Designing a minibinder against an SMI1-KNR4 protein

The target was an SMI1-KNR4 cell-wall protein from Alphaproteobacteria: MVAVKIREAVELLKKHDDGLVSPILPPDDDIIQYVEGEIGLKLPADYRYLVQNAGHIVLSKELLYLRADGEGRSNIIPSIAIARESGVPNDWLPICRDNGDYYCLLPDGSVELWSHDQMFEERWSDLADWVVDSFINGN

The starting design was a minibinder of 75 residues: SEEELAEELRDFVAEFARLLSRSSDPEERIDILKQLYARLQQAANQGPPKSAMREGWDTYEDLIIAFKARERRQQ

The site consisted mostly of target loops. Binder helix 2 lay against the target stretch from G19 to P23, using I30, L33, K34 and Y37. Binder helix 3 met the same stretch and also reached target V58 to E62, G72 and R73, and I136 to G138. Nonpolar contacts gathered around target L20, P23 and V58, while salt bridges joined binder K68 to target D18 and binder D62 to target R73. Every structure and every change in binding described here was predicted, not measured.

Trial 1. The edits R54A and D58E were made together in binder helix 3, where R54 had rested on target G72 and D58 on target R73. Predicted affinity was about the same, and neither edit was kept. A54 had no lasting contact with the target, E58 lay against R73 as the aspartate had, and binder K34 gained a hydrogen bond to the backbone of target D18. The contact with G72 may have been worth little, or small gains and losses may have cancelled.

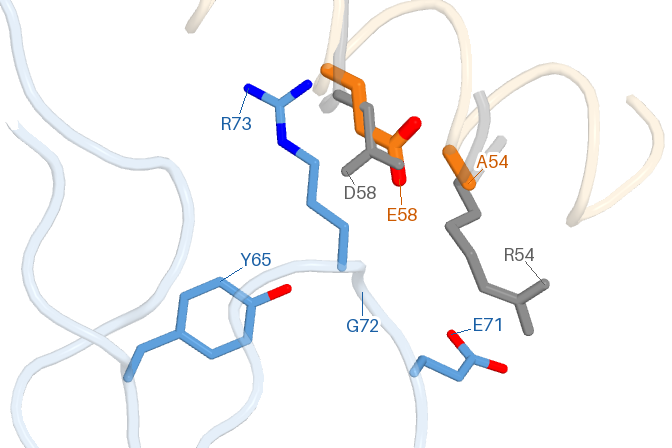
Edits R54A and D58E with target Y65, E71, G72 and R73, showing old side chains in gray, new ones in orange and target residues in blue. In every panel, a dashed line is a polar contact in that particular model; some don't hold up in repeat predictions, and the text doesn't count them.

Trial 2. A69K put a long, positive side chain in helix 3, where the alanine had only grazed target S60. The design was predicted to bind more tightly and became the best design so far. K69 settled against S60 and formed a salt bridge with target D98. The likely reason for the gain was reach: lysine could lay its hydrocarbon stem along the surface and deliver a charge to a carboxylate that alanine left unused.

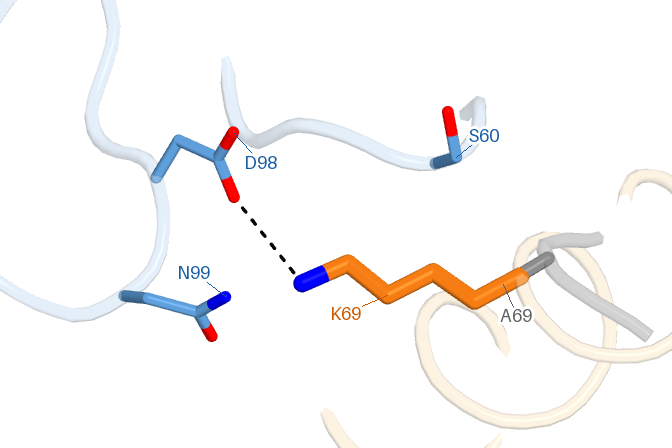
Edit A69K with target S60, D98 and N99.

Trial 3. E61Q and D62S removed neighbouring negative charges from helix 3. Binder E61 had hydrogen-bonded to target S22 and touched P23, binder D62 had paired with target R73, and both had sat near the negative target E62. The design ranked level with the best design so far, and the edits were dropped. Q61 lay against target V58 and hydrogen-bonded to S74, while S62 hydrogen-bonded to R73. Nearby contacts shifted too, with binder D58 trading its packing on R73 for hydrogen bonds to that residue and to target Y65. Relief from repulsion may have offset the lost salt bridge, but the separate effects of the edits were unknown.

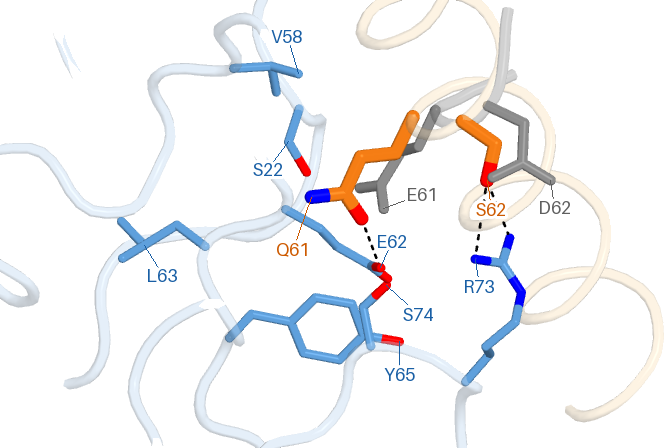
Edits E61Q and D62S with target S22, V58, E62, Y65, R73 and S74.

Trial 4. E61H changed only the binder glutamate that had touched target S22 and P23 and lain close to target E62. The design was predicted to bind more weakly, so E61 stayed. H61 rested on target V58 but gave up S22 and P23, and binder D58 gained a backbone hydrogen bond with target R73. Removing the negative charge was evidently not enough. Perhaps the rigid, polar ring fitted this spot too poorly to repay the contacts it surrendered.

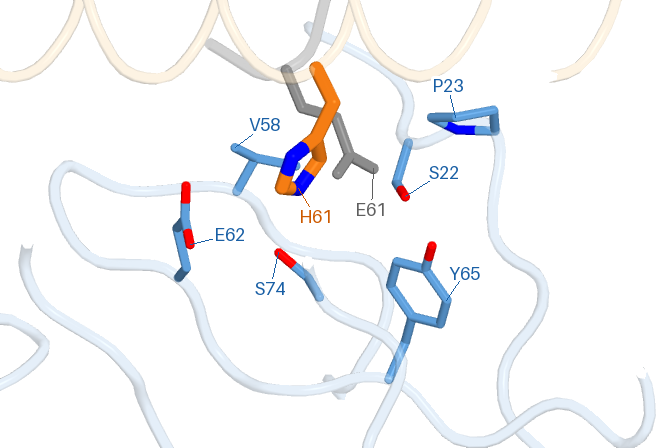
Edit E61H with target S22, P23, V58 and E62.

Trial 5. K34H replaced a lysine in helix 2 that had lain against target G19. The modelled interface deteriorated, and the edit was discarded. H34 leaned on target L20 instead, while binder I30 lost its contact with that leucine. One reading is that the ring displaced an aliphatic partner better suited to L20. An edit can make a contact of its own at a neighbour's expense.

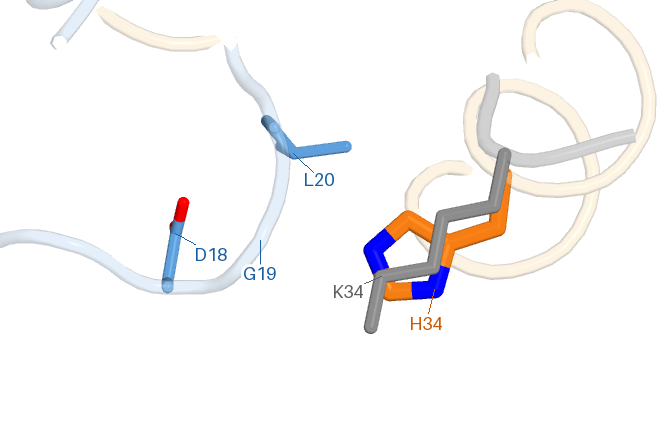
Edit K34H with target D18, G19 and L20.

Trial 6. Y37W enlarged an aromatic residue of helix 2 that had touched target P23, and I64L moved the branch point of a helix 3 residue that had sat on target L20 and V58. The design ranked far lower, and both edits were left behind. The binder could no longer be placed reliably on the target, so there were no new contacts to interpret. The larger ring or the reshaped aliphatic side chain may have spoiled a close fit, but neither could be blamed alone.

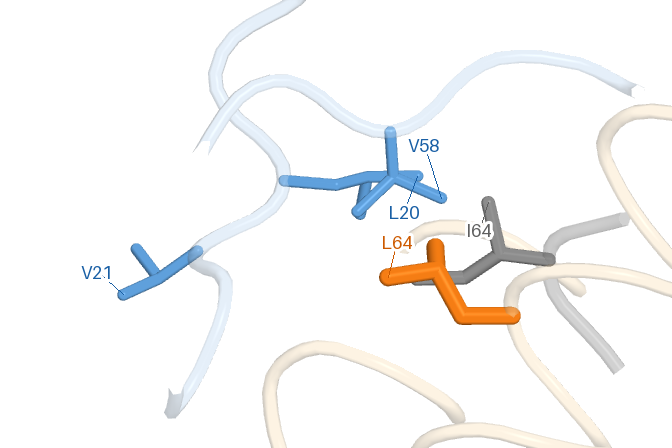
Edit I64L with target L20, V21 and V58.

Trial 7. E61D shortened by one methylene group the binder side chain that had reached target S22 and P23. Predicted affinity was much lower, and the glutamate was retained. D61 lost those contacts yet remained close to target E62, and binder K34 came away from target G19. Aspartate seemed to keep the cost of the negative charge without the compensation that glutamate's length had allowed.

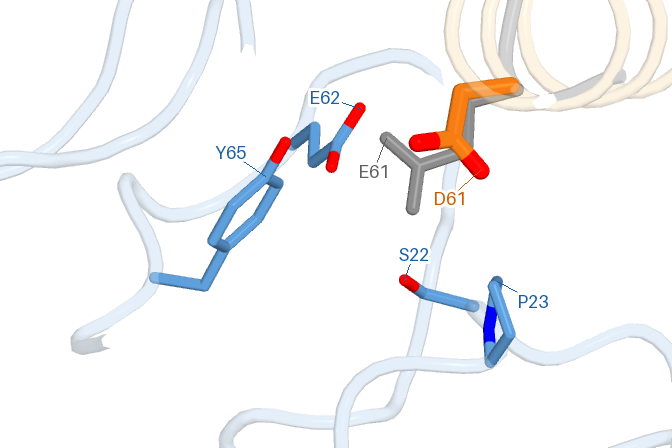
Edit E61D with target S22, P23, E62 and Y65.

Trial 8. K68M exchanged a helix 3 lysine for an uncharged side chain of similar length. The lysine had formed a salt bridge with target D18 and run alongside L59 and S60. The edit was expected to hurt binding severely and was not kept. No dependable bound arrangement emerged, which left the explanation uncertain. Since methionine can mimic the stem of lysine but not its charged tip, the pairing with D18 was probably what mattered.

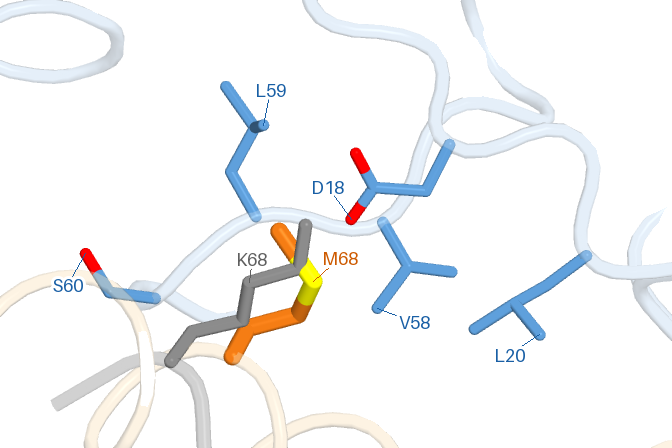
Edit K68M with target D18, L20, V58, L59 and S60.

Trial 9. R72F placed an aromatic ring near the end of helix 3. The arginine had hydrogen-bonded to target S60 and to the backbone of I136 and N137, while resting against N137 and G138. The design was predicted to bind far more weakly, and R72 stayed. The position of the binder was too uncertain for contacts to be assigned. Phenylalanine has no side-chain hydrogen-bond donors, so it presumably could not replace a guanidinium group among these polar partners.

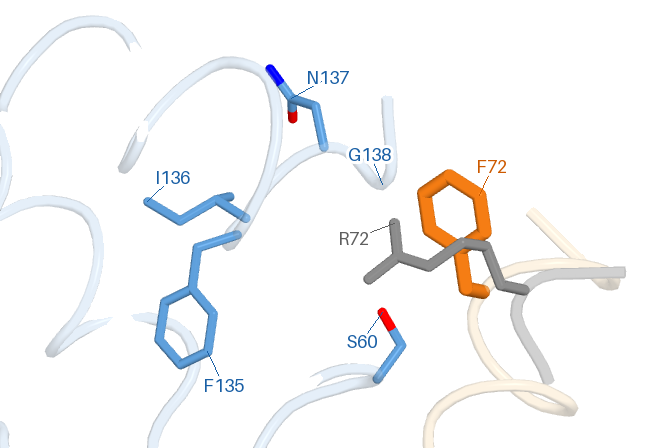
Edit R72F with target S60, I136, N137 and G138.

Trial 10. R54E and D58E were made together, at a point when binder R54 only brushed target G72 and binder D58 lay against target R73. The design ranked higher, and both edits joined A69K in the best design so far. E58 remained against R73, while E54 sat near target E71, a like charge. These contacts did not explain the gain. Trial 1 had included D58E without benefit, which hinted at a role for E54, but that design also lacked A69K, so the credit belonged to the pair.

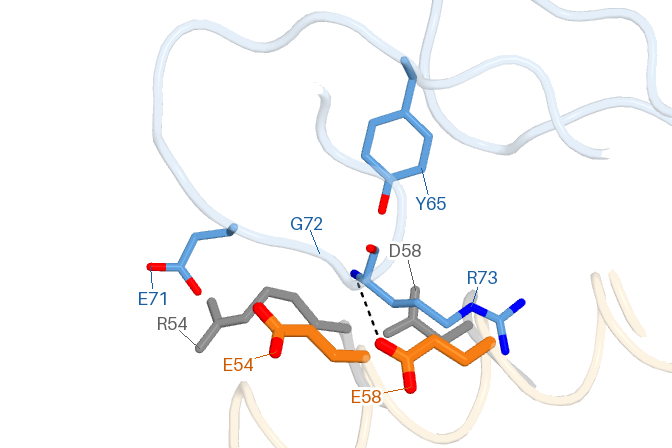
Edits R54E and D58E with target Y65, E71, G72 and R73.

Trial 11. Y37K put a flexible, charged side chain in place of the helix 2 tyrosine, which in the best design so far rested on target V21. Predicted affinity was essentially unchanged, and the tyrosine was retained. K37 made only glancing contact with V21. That so little followed from loosening this contact suggested that the aromatic ring was not a main support of the interface.

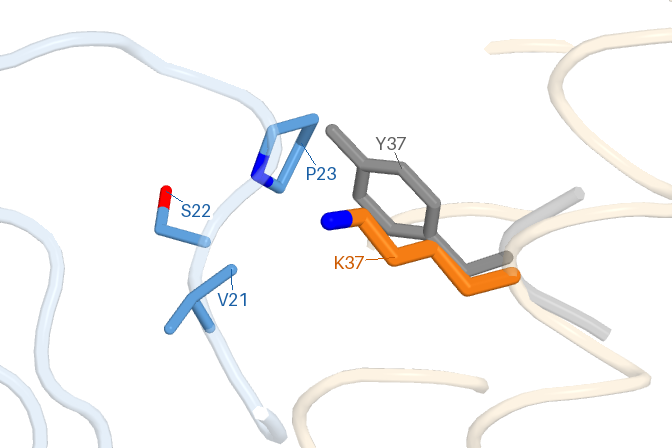
Edit Y37K with target V21, S22 and P23.

Trial 12. E61I introduced a branched, nonpolar side chain into helix 3. By this stage binder E61 no longer held target S22 or P23, although it still lay near target E62. The modelled interface improved, and the edit was carried forward in the best design so far. I61 fitted against target V58 and E62, probably replacing charge repulsion with useful packing. Glutamine and histidine had also reached V58 in earlier designs without a net gain, so isoleucine's shape and nonpolar character seemed to count, beyond its lack of charge.

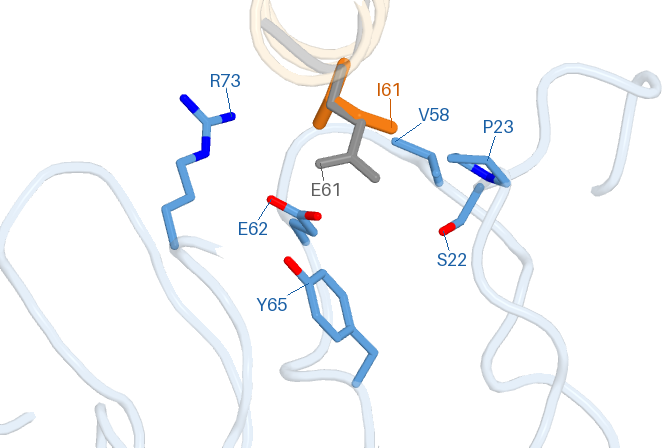
Edit E61I with target S22, P23, V58, E62, Y65 and R73.

Trial 13. A44Q lengthened a helix 2 residue that had made no persistent contact with the target. The design ranked about the same, and the edit was not adopted. Q44 found no regular partner on the target either, so its amide apparently had nothing to add to the interface.

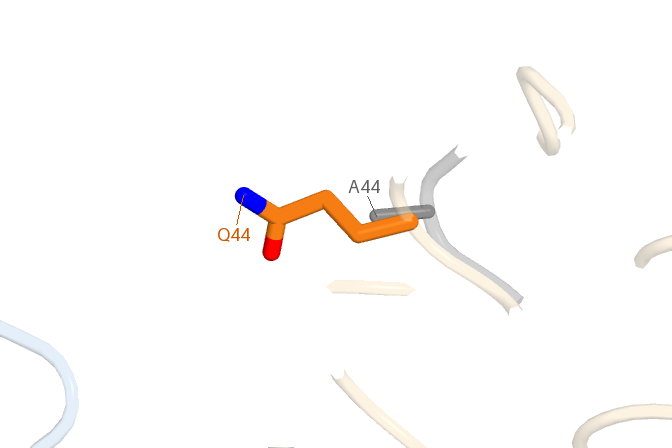
Edit A44Q, with no target residue close enough to be drawn.

Trial 14. S23A removed a hydroxyl group from a binder loop, where the serine had not engaged the target in any sustained way. The edit was expected neither to help nor to hurt, and S23 stayed. A23 likewise remained free of the target, consistent with a position outside the binding surface.

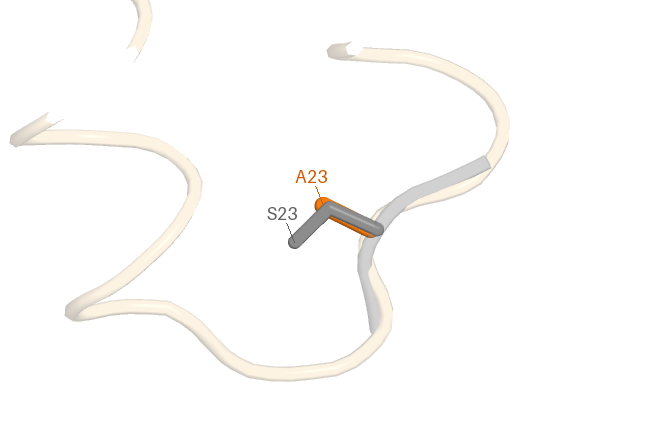
Edit S23A, with no target residue near enough to appear.

Trial 15. G47L added a bulky side chain at a binder loop glycine that had no stable target contact. The design was predicted to bind about as tightly as before, and the glycine was kept. L47 gained no lasting contact. Extra hydrophobic surface presumably offered little when there was no target surface to bury it against.

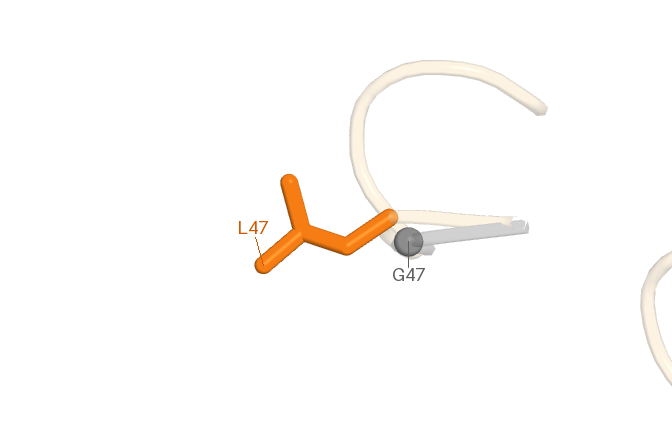
Edit G47L, with no target residue within drawing range.

Trial 16. Y37K was tried again, now in the design carrying I61, where the tyrosine touched both target V21 and P23. The design ranked about level with the best design so far, which remained in place. K37 only skimmed V21, and the salt bridge between binder K69 and target D98 was lost. The result again suggested that the ring was dispensable. It also cautioned against assigning the whole benefit of A69K to its salt bridge.

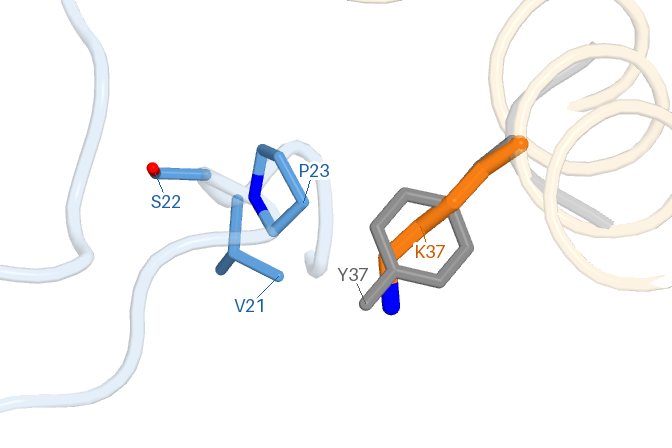
Edit Y37K beside target V21, S22 and P23.

The best design overall came from trial 12 and carried R54E, D58E, E61I and A69K: SEEELAEELRDFVAEFARLLSRSSDPEERIDILKQLYARLQQAANQGPPKSAMEEGWETYIDLIIAFKKRERRQQ

It ranked far higher than the starting design, and its interface was predicted with confidence. In this model binder K50 also formed a salt bridge with target E71, although binder E54 still sat near that same acidic residue.

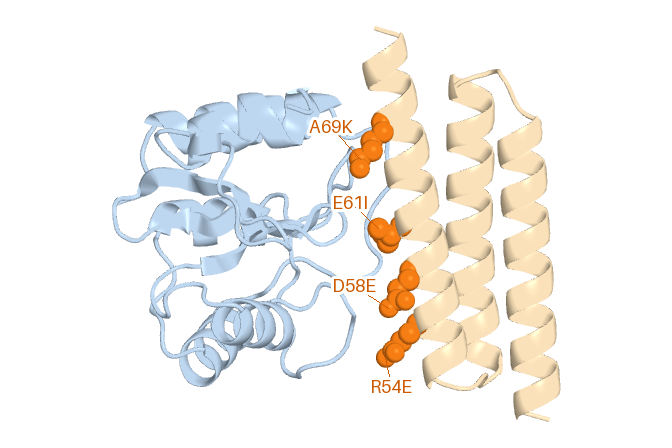
The whole final complex, with the target in pale blue, the binder in pale orange and the side chains that differ from the start as orange spheres.

Taken together, the predictions favored a binder with long, positive side chains toward the end of helix 3: K68 for target D18, K69 for target S60 and D98, and R72 for the target backbone around N137. In the middle of that helix they favored isoleucine at position 61, against target V58 and E62. Glutamates at binder positions 54 and 58 were favored as a pair, for reasons the contacts left open. Binder I30, L33, I64 and F67 gave target L20 a nonpolar cover, Y60 hydrogen-bonded to the backbone of target V21, and D62 paired with target R73, though none of these was tested alone.

The predictions disfavored methionine at binder position 68, phenylalanine at 72, aspartate or histidine at 61, histidine at 34, and the combination of Y37W with I64L. They were indifferent to lysine at 37 and to the edits tried at 23, 44 and 47. What they favored for this target was close nonpolar packing around its L20 and V58, bordered by side chains able to reach its carboxylates and exposed backbone.